# Designing a minibinder against a Thermoproteaceae Fe-S oxidoreductase

How can one small protein complement a surface that mixes charged side chains, nonpolar patches and exposed backbone? This site on an Fe-S oxidoreductase from Thermoproteaceae presents all three, and any polar group that a binder hides from water needs a new partner.

Target sequence: MFSCPIGCPSDCCKFETIEEAPVVLEDEIPILTKEAEKIGVKLTFREYGFYNGVKLYKWVIEGWCPFYKGRCTIHEKKPLACRMYPLVLNLKTGEIYLSDKCLWVKINGPKPLDHFPTEKEALRRLVVMLKIK

Starting binder, 69 residues: QTRIYRKSKDAEVRLVEDPLGLRVYELWVKDKNGKFRFRASPVASYDNDEDYDNKRIDRFLKKQKVHIQ

Folding the sequences together gives this model.
Amino acid sequence: MFSCPIGCPSDCCKFETIEEAPVVLEDEIPILTKEAEKIGVKLTFREYGFYNGVKLYKWVIEGWCPFYKGRCTIHEKKPLACRMYPLVLNLKTGEIYLSDKCLWVKINGPKPLDHFPTEKEALRRLVVMLKIK
Amino acid sequence: QTRIYRKSKDAEVRLVEDPLGLRVYELWVKDKNGKFRFRASPVASYDNDEDYDNKRIDRFLKKQKVHIQ
């Protein structure tokens, strides 16, 4: 069963390149913006195109996520991309893979989705919202 | 529920369906001891389009260098 190991470096909250930055849905932006206002930061979002008519944005983060303080401080308000981590959906191919930057994944190797019940639920919501056929 | 979707001597694709209709295909490959071990999950599908799913599975198996008919 997936759980963050002791001593995890929290690489899920650190983004060294724009390619690593989360893709978020348009409807997720107001929620994130409101949380950012509470801590006095401004977020940047770049249009990232459409998938099945659903508008996508890249949440531009370079370095540590602004909501990271030894742990994510916006738990129930996380975007789906963060909720489903270490599960990653490749929108071009439909493939589900596990992020090799996750310490748990490095230690345990690949595991079926039943090891990630909470994250699988977030993936399910994303599949529905993106109208993936 | 889980069922065998494709099978060969050393590999199989399992289909895992949840009660809300999400279909997840899983690649399992036999290790040196003859025991199947999970390798990767190629495809999630909600729309039950098996022809499209099969094309994605075929592309994935080629990438993993696994042969299943």

All structures and outcomes here are computed, so experiments might show something different.

At the start, the binder's fourth strand hydrogen-bonds through the backbone of Ser41 to that of target Ile96. Binder Trp28 and Phe38 rest on the target loop around Pro112. Binder Asp18 forms a salt bridge with target Arg124, while the binder's helix brings Phe60 and Lys63 against target Glu95.

## Round 1: D18E+A44E+S45G

In the D18E+A44E+S45G variant, the binder's predicted hold on the target is much stronger. On the binder's second strand, Glu18 pairs with target Lys120 as well as Arg124, plausibly because it reaches one methylene farther than aspartate. In a binder loop, Glu44 gives up alanine's packing against target Ile96, and Gly45, like serine, only grazes Lys133. The binder also repositions, so no single substitution can take the credit. All three are carried forward.

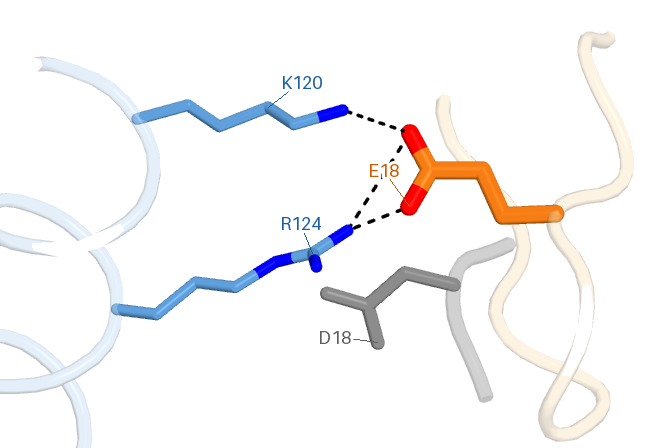
D18E beside target Lys120 and Arg124, with the old side chain gray, the new one orange and target residues blue. Only one of the repeated predictions is pictured each time, with dashes for its possible hydrogen bonds; the discussion ignores those that don't recur across predictions.

## Round 2: E26P+E44Y+Y46L

With E26P+E44Y+Y46L in place, the binder is predicted to bind far worse, and no reliable complex emerges. Binder Glu26 had rested against target Pro112, while Glu44 and Tyr46 made only glancing contact. Proline lacks an amide hydrogen and may disrupt the third strand. The set is discarded.

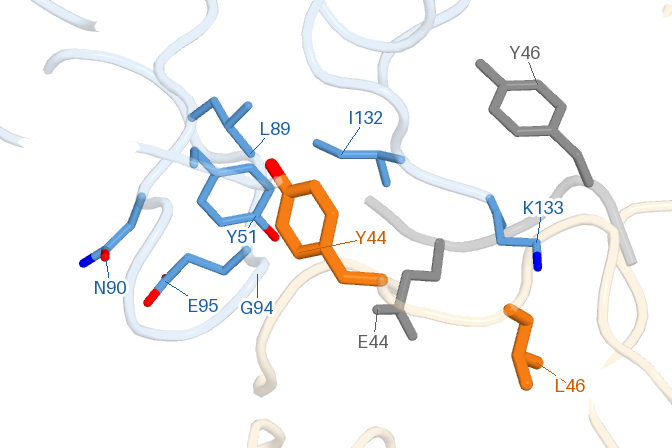
Y46L and E44Y overlaid on the earlier pose, near target Leu89, Glu95, Ile132 and Lys133.

## Round 3: E44D+Y46I+F60V+K63G

For E44D+Y46I+F60V+K63G, the computed result is a large loss relative to the best design so far. The variant cannot be placed with confidence. Binder Phe60 and Lys63 had leaned on target Glu95 and Thr93, respectively; valine and glycine are shorter and suit a helix poorly, which may contribute.

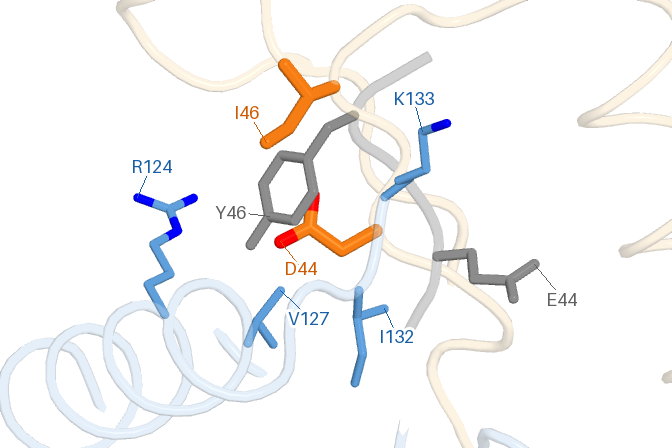
E44D and Y46I overlaid on the earlier pose, near target Arg124, Val127, Ile132 and Lys133.

## Round 4: E18N+E26L

If we introduce E18N+E26L, we see much looser predicted binding, with no dependable geometry. Leucine at binder position 26 removes a negative charge near target Asp114, seemingly a relief. Neutral Asn18, however, cannot keep the salt bridges to target Lys120 and Arg124, and that may matter more.

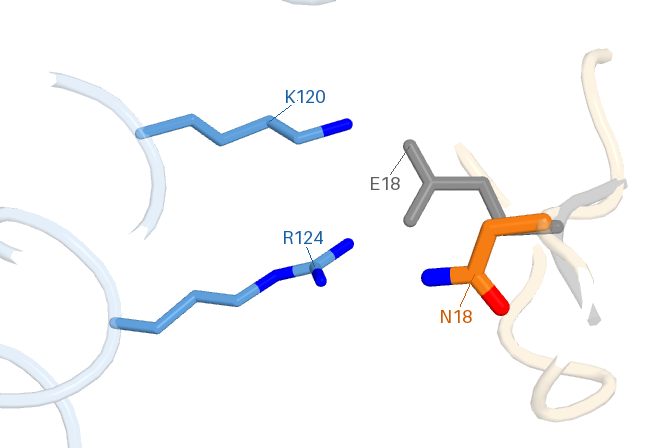
E18N overlaid on the earlier pose, beside target Lys120 and Arg124.

## Round 5: E18Q+R39M

Should the binder carry E18Q+R39M, its predicted affinity falls sharply, and its placement becomes uncertain. Gln18 keeps glutamate's length without its charge, suggesting that reach alone is insufficient. Binder Arg39 had only brushed target Tyr97, though its replacement could also contribute.

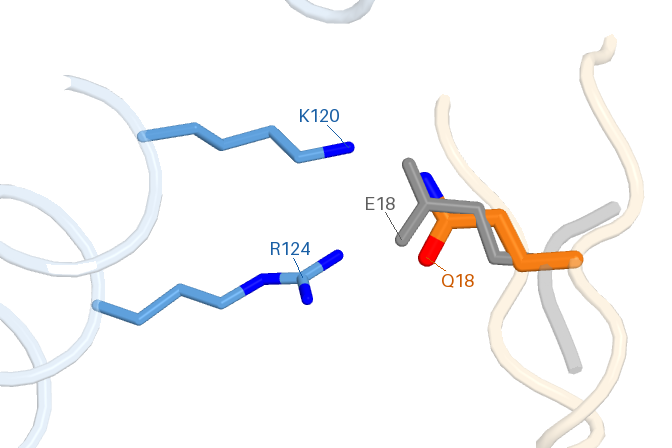
E18Q overlaid on the earlier pose, beside target Lys120 and Arg124.

## Round 6: E44D+G45I+F60W

In the E44D+G45I+F60W variant, the modelled hold is much weaker, and no clear arrangement is found. Branched isoleucine may restrict the binder loop where Gly45 lay near target Lys133, and tryptophan may not fit where Phe60 met target Glu95.

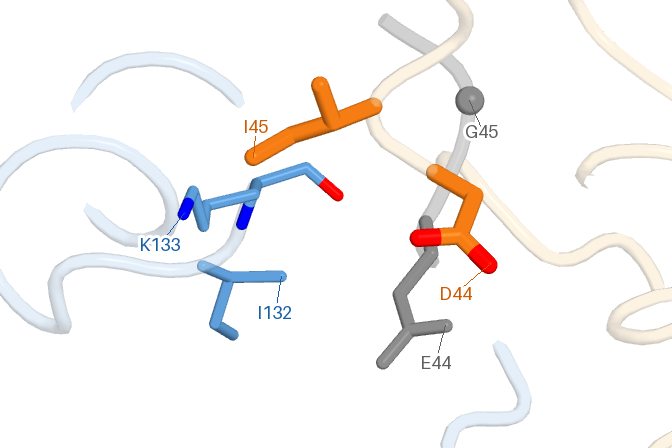
G45I and E44D overlaid on the earlier pose, near target Ile132 and Lys133.

## Round 7: E26N+S41K+G45A

With E26N+S41K+G45A in place, the binder is expected to bind far worse. Binder Ser41 had bonded to target Ile96 through its backbone, which lysine could also do, but lysine would bring charge near nonpolar Ile96 and Leu113. Without a trustworthy complex, this remains conjecture. The round 1 design is still the best so far.

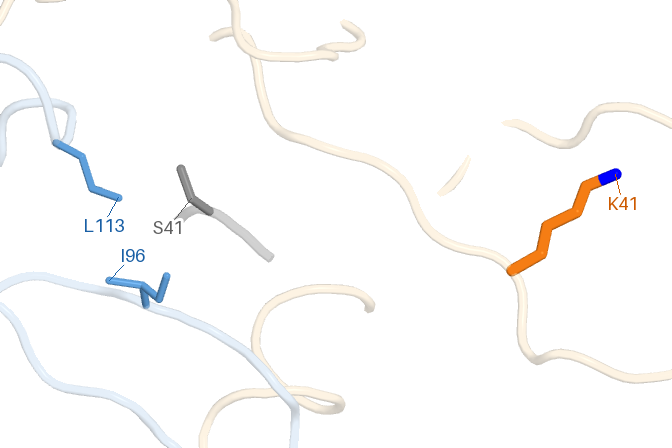
S41K overlaid on the earlier pose, beside target Ile96 and Leu113.

## Round 8: L20K+R56K

For L20K+R56K, the computed result is a large gain in binding. Arg56, on the binder's helix, had no persistent partner; Lys56 hydrogen-bonds to the backbone of Lys133, the last residue of the target sequence. Binder Tyr52 also settles against Lys133. Binder loop position 20 makes no lasting contact before or after, so securing the target's chain end is the likelier explanation, although neither substitution is tested alone. Both are kept.

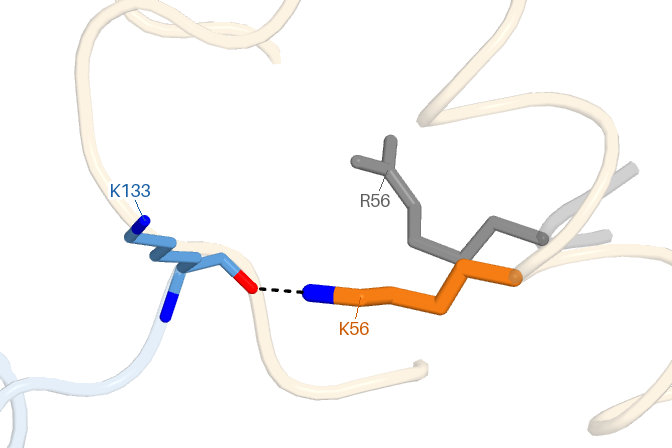
R56K beside target Lys133.

## Round 9: R23Y+R39V+P42W+Y52F

If we introduce R23Y+R39V+P42W+Y52F, predicted binding loosens. Despite its bulk, binder Trp42 merely skims the target strand from Gly94 to Ile96, much as proline did. Phe52 loses tyrosine's contact with target Lys133, and the binder shifts, bringing its Lys20 near the like charge of target Arg124. Either change could cost affinity.

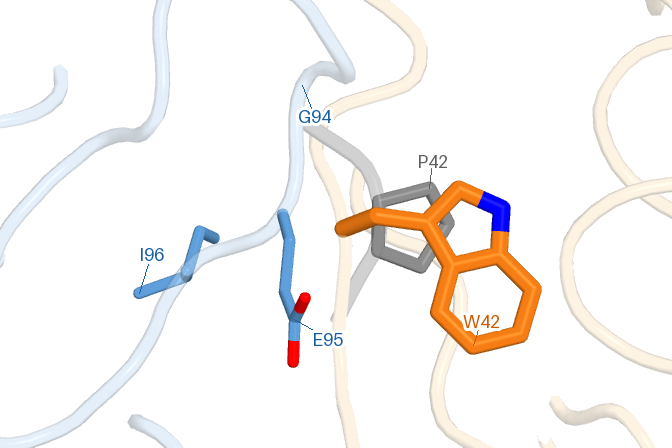
P42W beside target Gly94, Glu95 and Ile96.

## Round 10: W28I+E44N+Y52W+Q64K

Should the binder carry W28I+E44N+Y52W+Q64K, its expected affinity drops steeply. Previously, binder Trp28 lay against target Pro112, Tyr52 against Lys133, and Gln64 hydrogen-bonded to Glu95. With these all altered and no credible complex to inspect, the cause cannot be assigned.

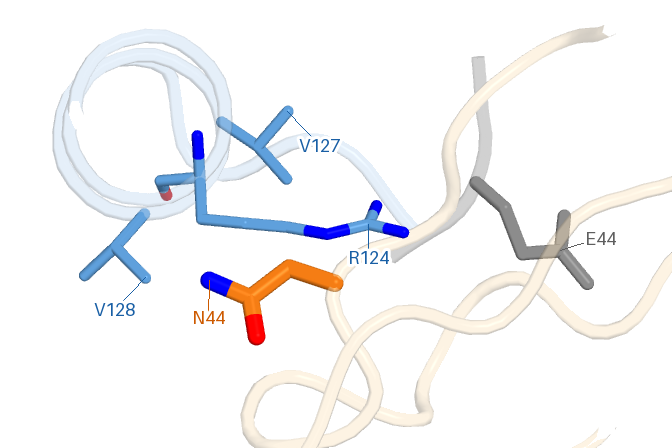
E44N overlaid on the earlier pose, near target Arg124, Val127 and Val128.

## Round 11: V16T+E18D+Y52F+F60M

In the V16T+E18D+Y52F+F60M variant, the predicted hold is far weaker, and the binding mode is unresolved. Binder Val16 had no regular contact. The other substitutions shorten the acid paired with target Lys120 and alter the rings facing Lys133 and Glu95, making them more obvious suspects.

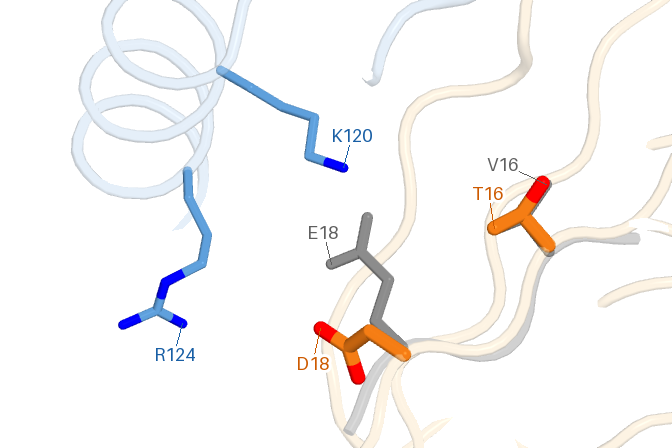
E18D and V16T, with target Lys120 and Arg124.

## Round 12: E18D+G45S

With E18D+G45S in place, the binder is predicted to bind much worse and finds no convincing placement. Both substitutions restore starting residues. Binder Asp18 may reach target Lys120 less comfortably, or Ser45 may constrain the loop beside the target's chain end.

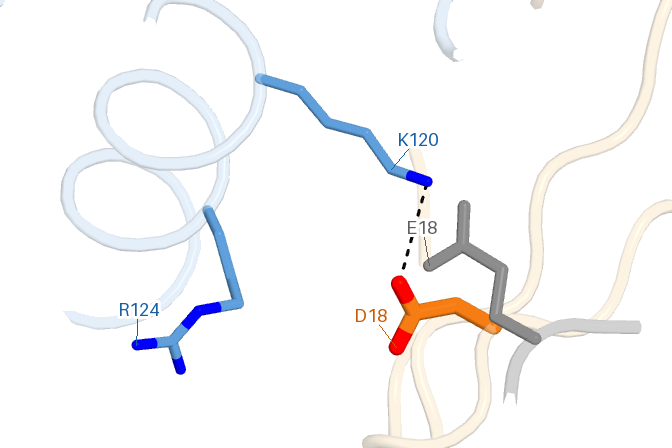
E18D beside target Lys120 and Arg124.

## Round 13: E18D+E44A

For E18D+E44A, the computed result is a large loss in binding. Binder Asp18 retains the salt bridge to target Lys120, and Ala44 regains its packing against Ile96. Next door, however, binder Val43 loses its backbone hydrogen bond to target Gly94 and its contact with Leu89. A local gain may thus come at the expense of strand pairing.

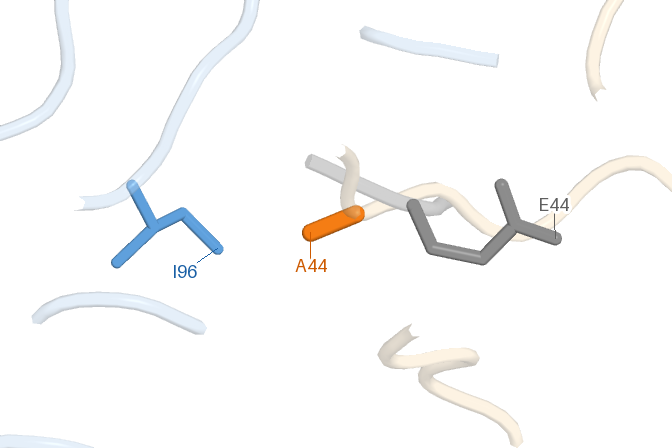
E44A beside target Ile96.

## Round 14: N48I+Y52W+K56Y+F60R

If we introduce N48I+Y52W+K56Y+F60R, modelled binding becomes far looser. Binder Arg60 could in principle pair with target Glu95, but no reliable structure supports this. Replacing binder Tyr52 and Lys56 together may release target Lys133.

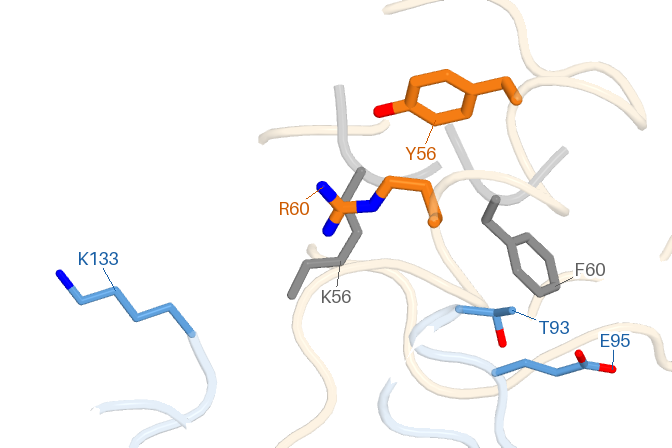
F60R and K56Y overlaid on the earlier pose, near target Thr93, Glu95 and Lys133.

## Round 15: E18D+S41Q+G45S

Should the binder carry E18D+S41Q+G45S, its predicted affinity falls greatly. Binder Asp18 still pairs with target Lys120, and Gln41 lies against Ile96 and Leu113 but lacks serine's backbone bond. Binder Tyr52 and Lys56 also lose their packing and hydrogen bond with target Lys133. These losses may outweigh the new packing. The round 8 design stays.

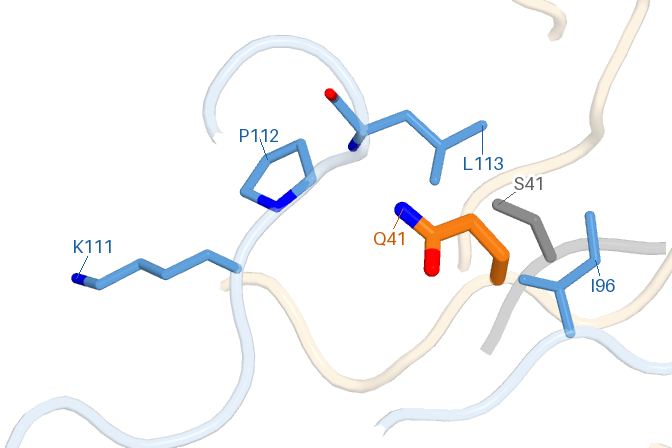
S41Q among target Ile96, Lys111, Pro112 and Leu113.

## Round 16: S41Q+P42I+E44K+G45S

In the S41Q+P42I+E44K+G45S variant, the predicted hold is stronger. Binder Gln41 now packs against target Ile96 and Leu113 while keeping the backbone bond. Ile42, better suited to a strand than proline, fits against target Gly94 and Glu95. Ser45 closes on target Lys133, whereas Lys44 only brushes Ile132.

The binder shifts, its Leu22 gaining target Leu113 and Leu123 as its Glu26 and Trp28 leave Pro112. S41Q and G45S also appear in round 15, so their accompanying substitutions evidently matter. All four are carried forward.

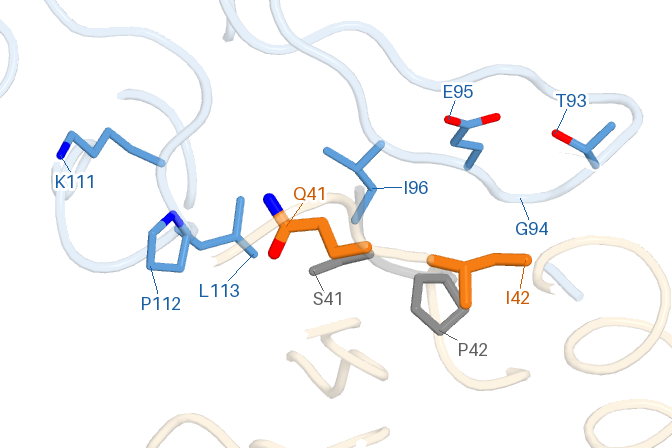
S41Q and P42I beside target Gly94, Glu95, Ile96 and Leu113.

## Round 17: Y46N+Y52L+F60A

With Y46N+Y52L+F60A in place, the binder is expected to bind far worse. Binder Tyr46 had covered target Val128 and Lys131 and made a backbone hydrogen bond with Ile132; Asn46 keeps only glancing contact. Leu52 scarcely reaches target Lys133, and Ala60 loses Glu95. Lost aromatic surface is a reasonable explanation.

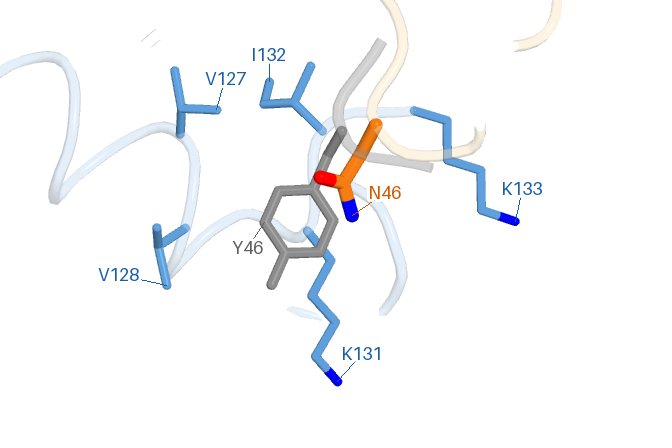
Y46N near target Val128, Lys131, Ile132 and Lys133.

## Round 18: L22E+Y52E

For L22E+Y52E, the computed result is a large loss, with no well-defined complex. Acids might seem suited to nearby target Arg124 and Lys133. Yet Leu22, on the binder's third strand, had nestled against target Leu113 and Leu123, where burying a carboxylate would probably be costly. Glu52 also removes the ring that met Lys133.

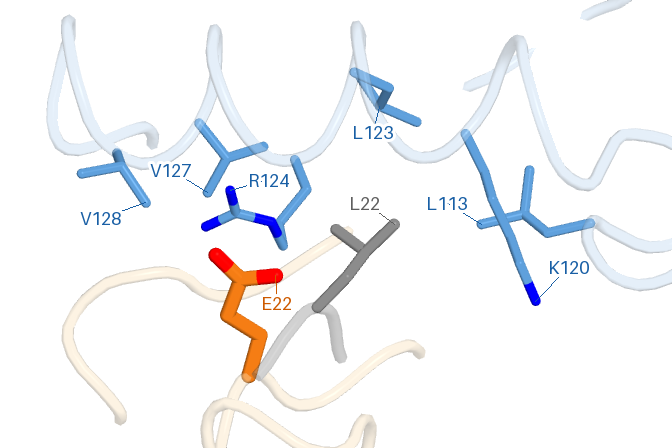
L22E overlaid on the earlier pose, among target Leu113, Lys120, Leu123 and Arg124.

## Round 19: I42H+D47Q+Y52W+F60Y

If we introduce I42H+D47Q+Y52W+F60Y, we see much looser predicted binding. Binder His42 preserves contact with target Gly94 and Glu95, so the trouble probably lies elsewhere. Gln47 forfeits aspartate's salt bridge to target Lys133, and the enlarged rings of Trp52 and Tyr60 no longer stay against the target.

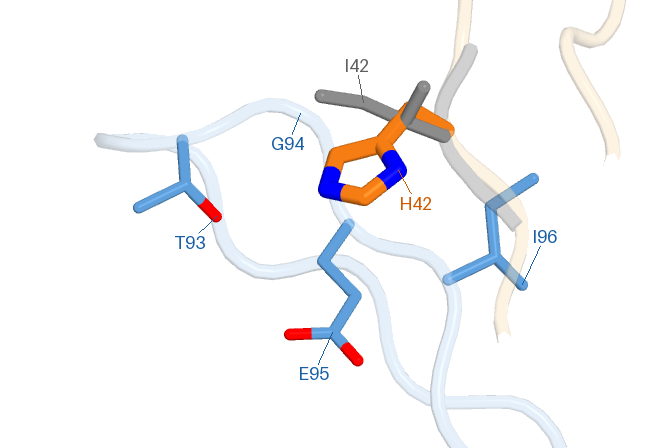
I42H beside target Thr93, Gly94, Glu95 and Ile96.

## The final design

The best design overall comes from round 16 and is predicted to bind far better than the start. It carries D18E+L20K+S41Q+P42I+A44K+R56K, with position 45 back at serine.

Final sequence: QTRIYRKSKDAEVRLVEEPKGLRVYELWVKDKNGKFRFRAQIVKSYDNDEDYDNKKIDRFLKKQKVHIQ

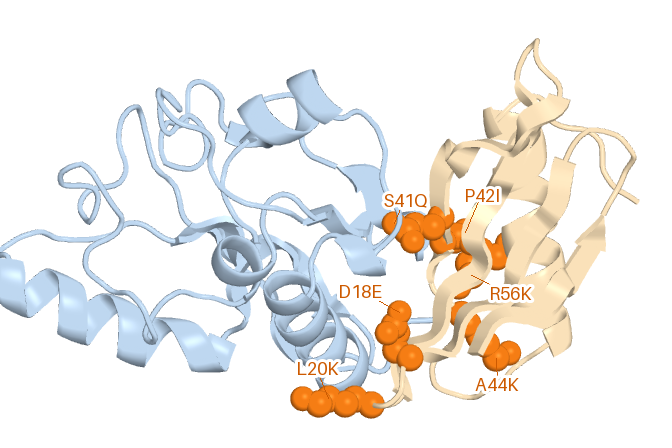
The final complex, with the target pale blue, the binder pale orange and side chains that differ from the start as orange spheres.

## What this target wants from a binder

The predictions favor backbone pairing, from binder Gln41 and Val43 to target Ile96 and Gly94, supported by packing from Gln41 and Ile42. Nonpolar binder Leu22, Val24 and Phe38 cover the target surface formed by Pro110, Pro112, Leu113 and Leu123.

They also favor well-placed opposite charges: binder Glu18 with target Lys120, Lys20 with Glu121, and Lys63 with Glu95, where binder Phe60 also rests. The target's chain end is enclosed by the binder's aromatic Tyr46 and Tyr52, acidic Asp47 and Asp49, and hydrogen-bond donor Lys56.

The predictions argue against shortening or neutralizing binder Glu18, placing charge at binder positions 22 or 41, and exchanging the rings at 46, 52 and 60, even for other aromatics at the last two. Because every round combines substitutions, these preferences are inferred from recurring patterns, and none is established for one residue alone.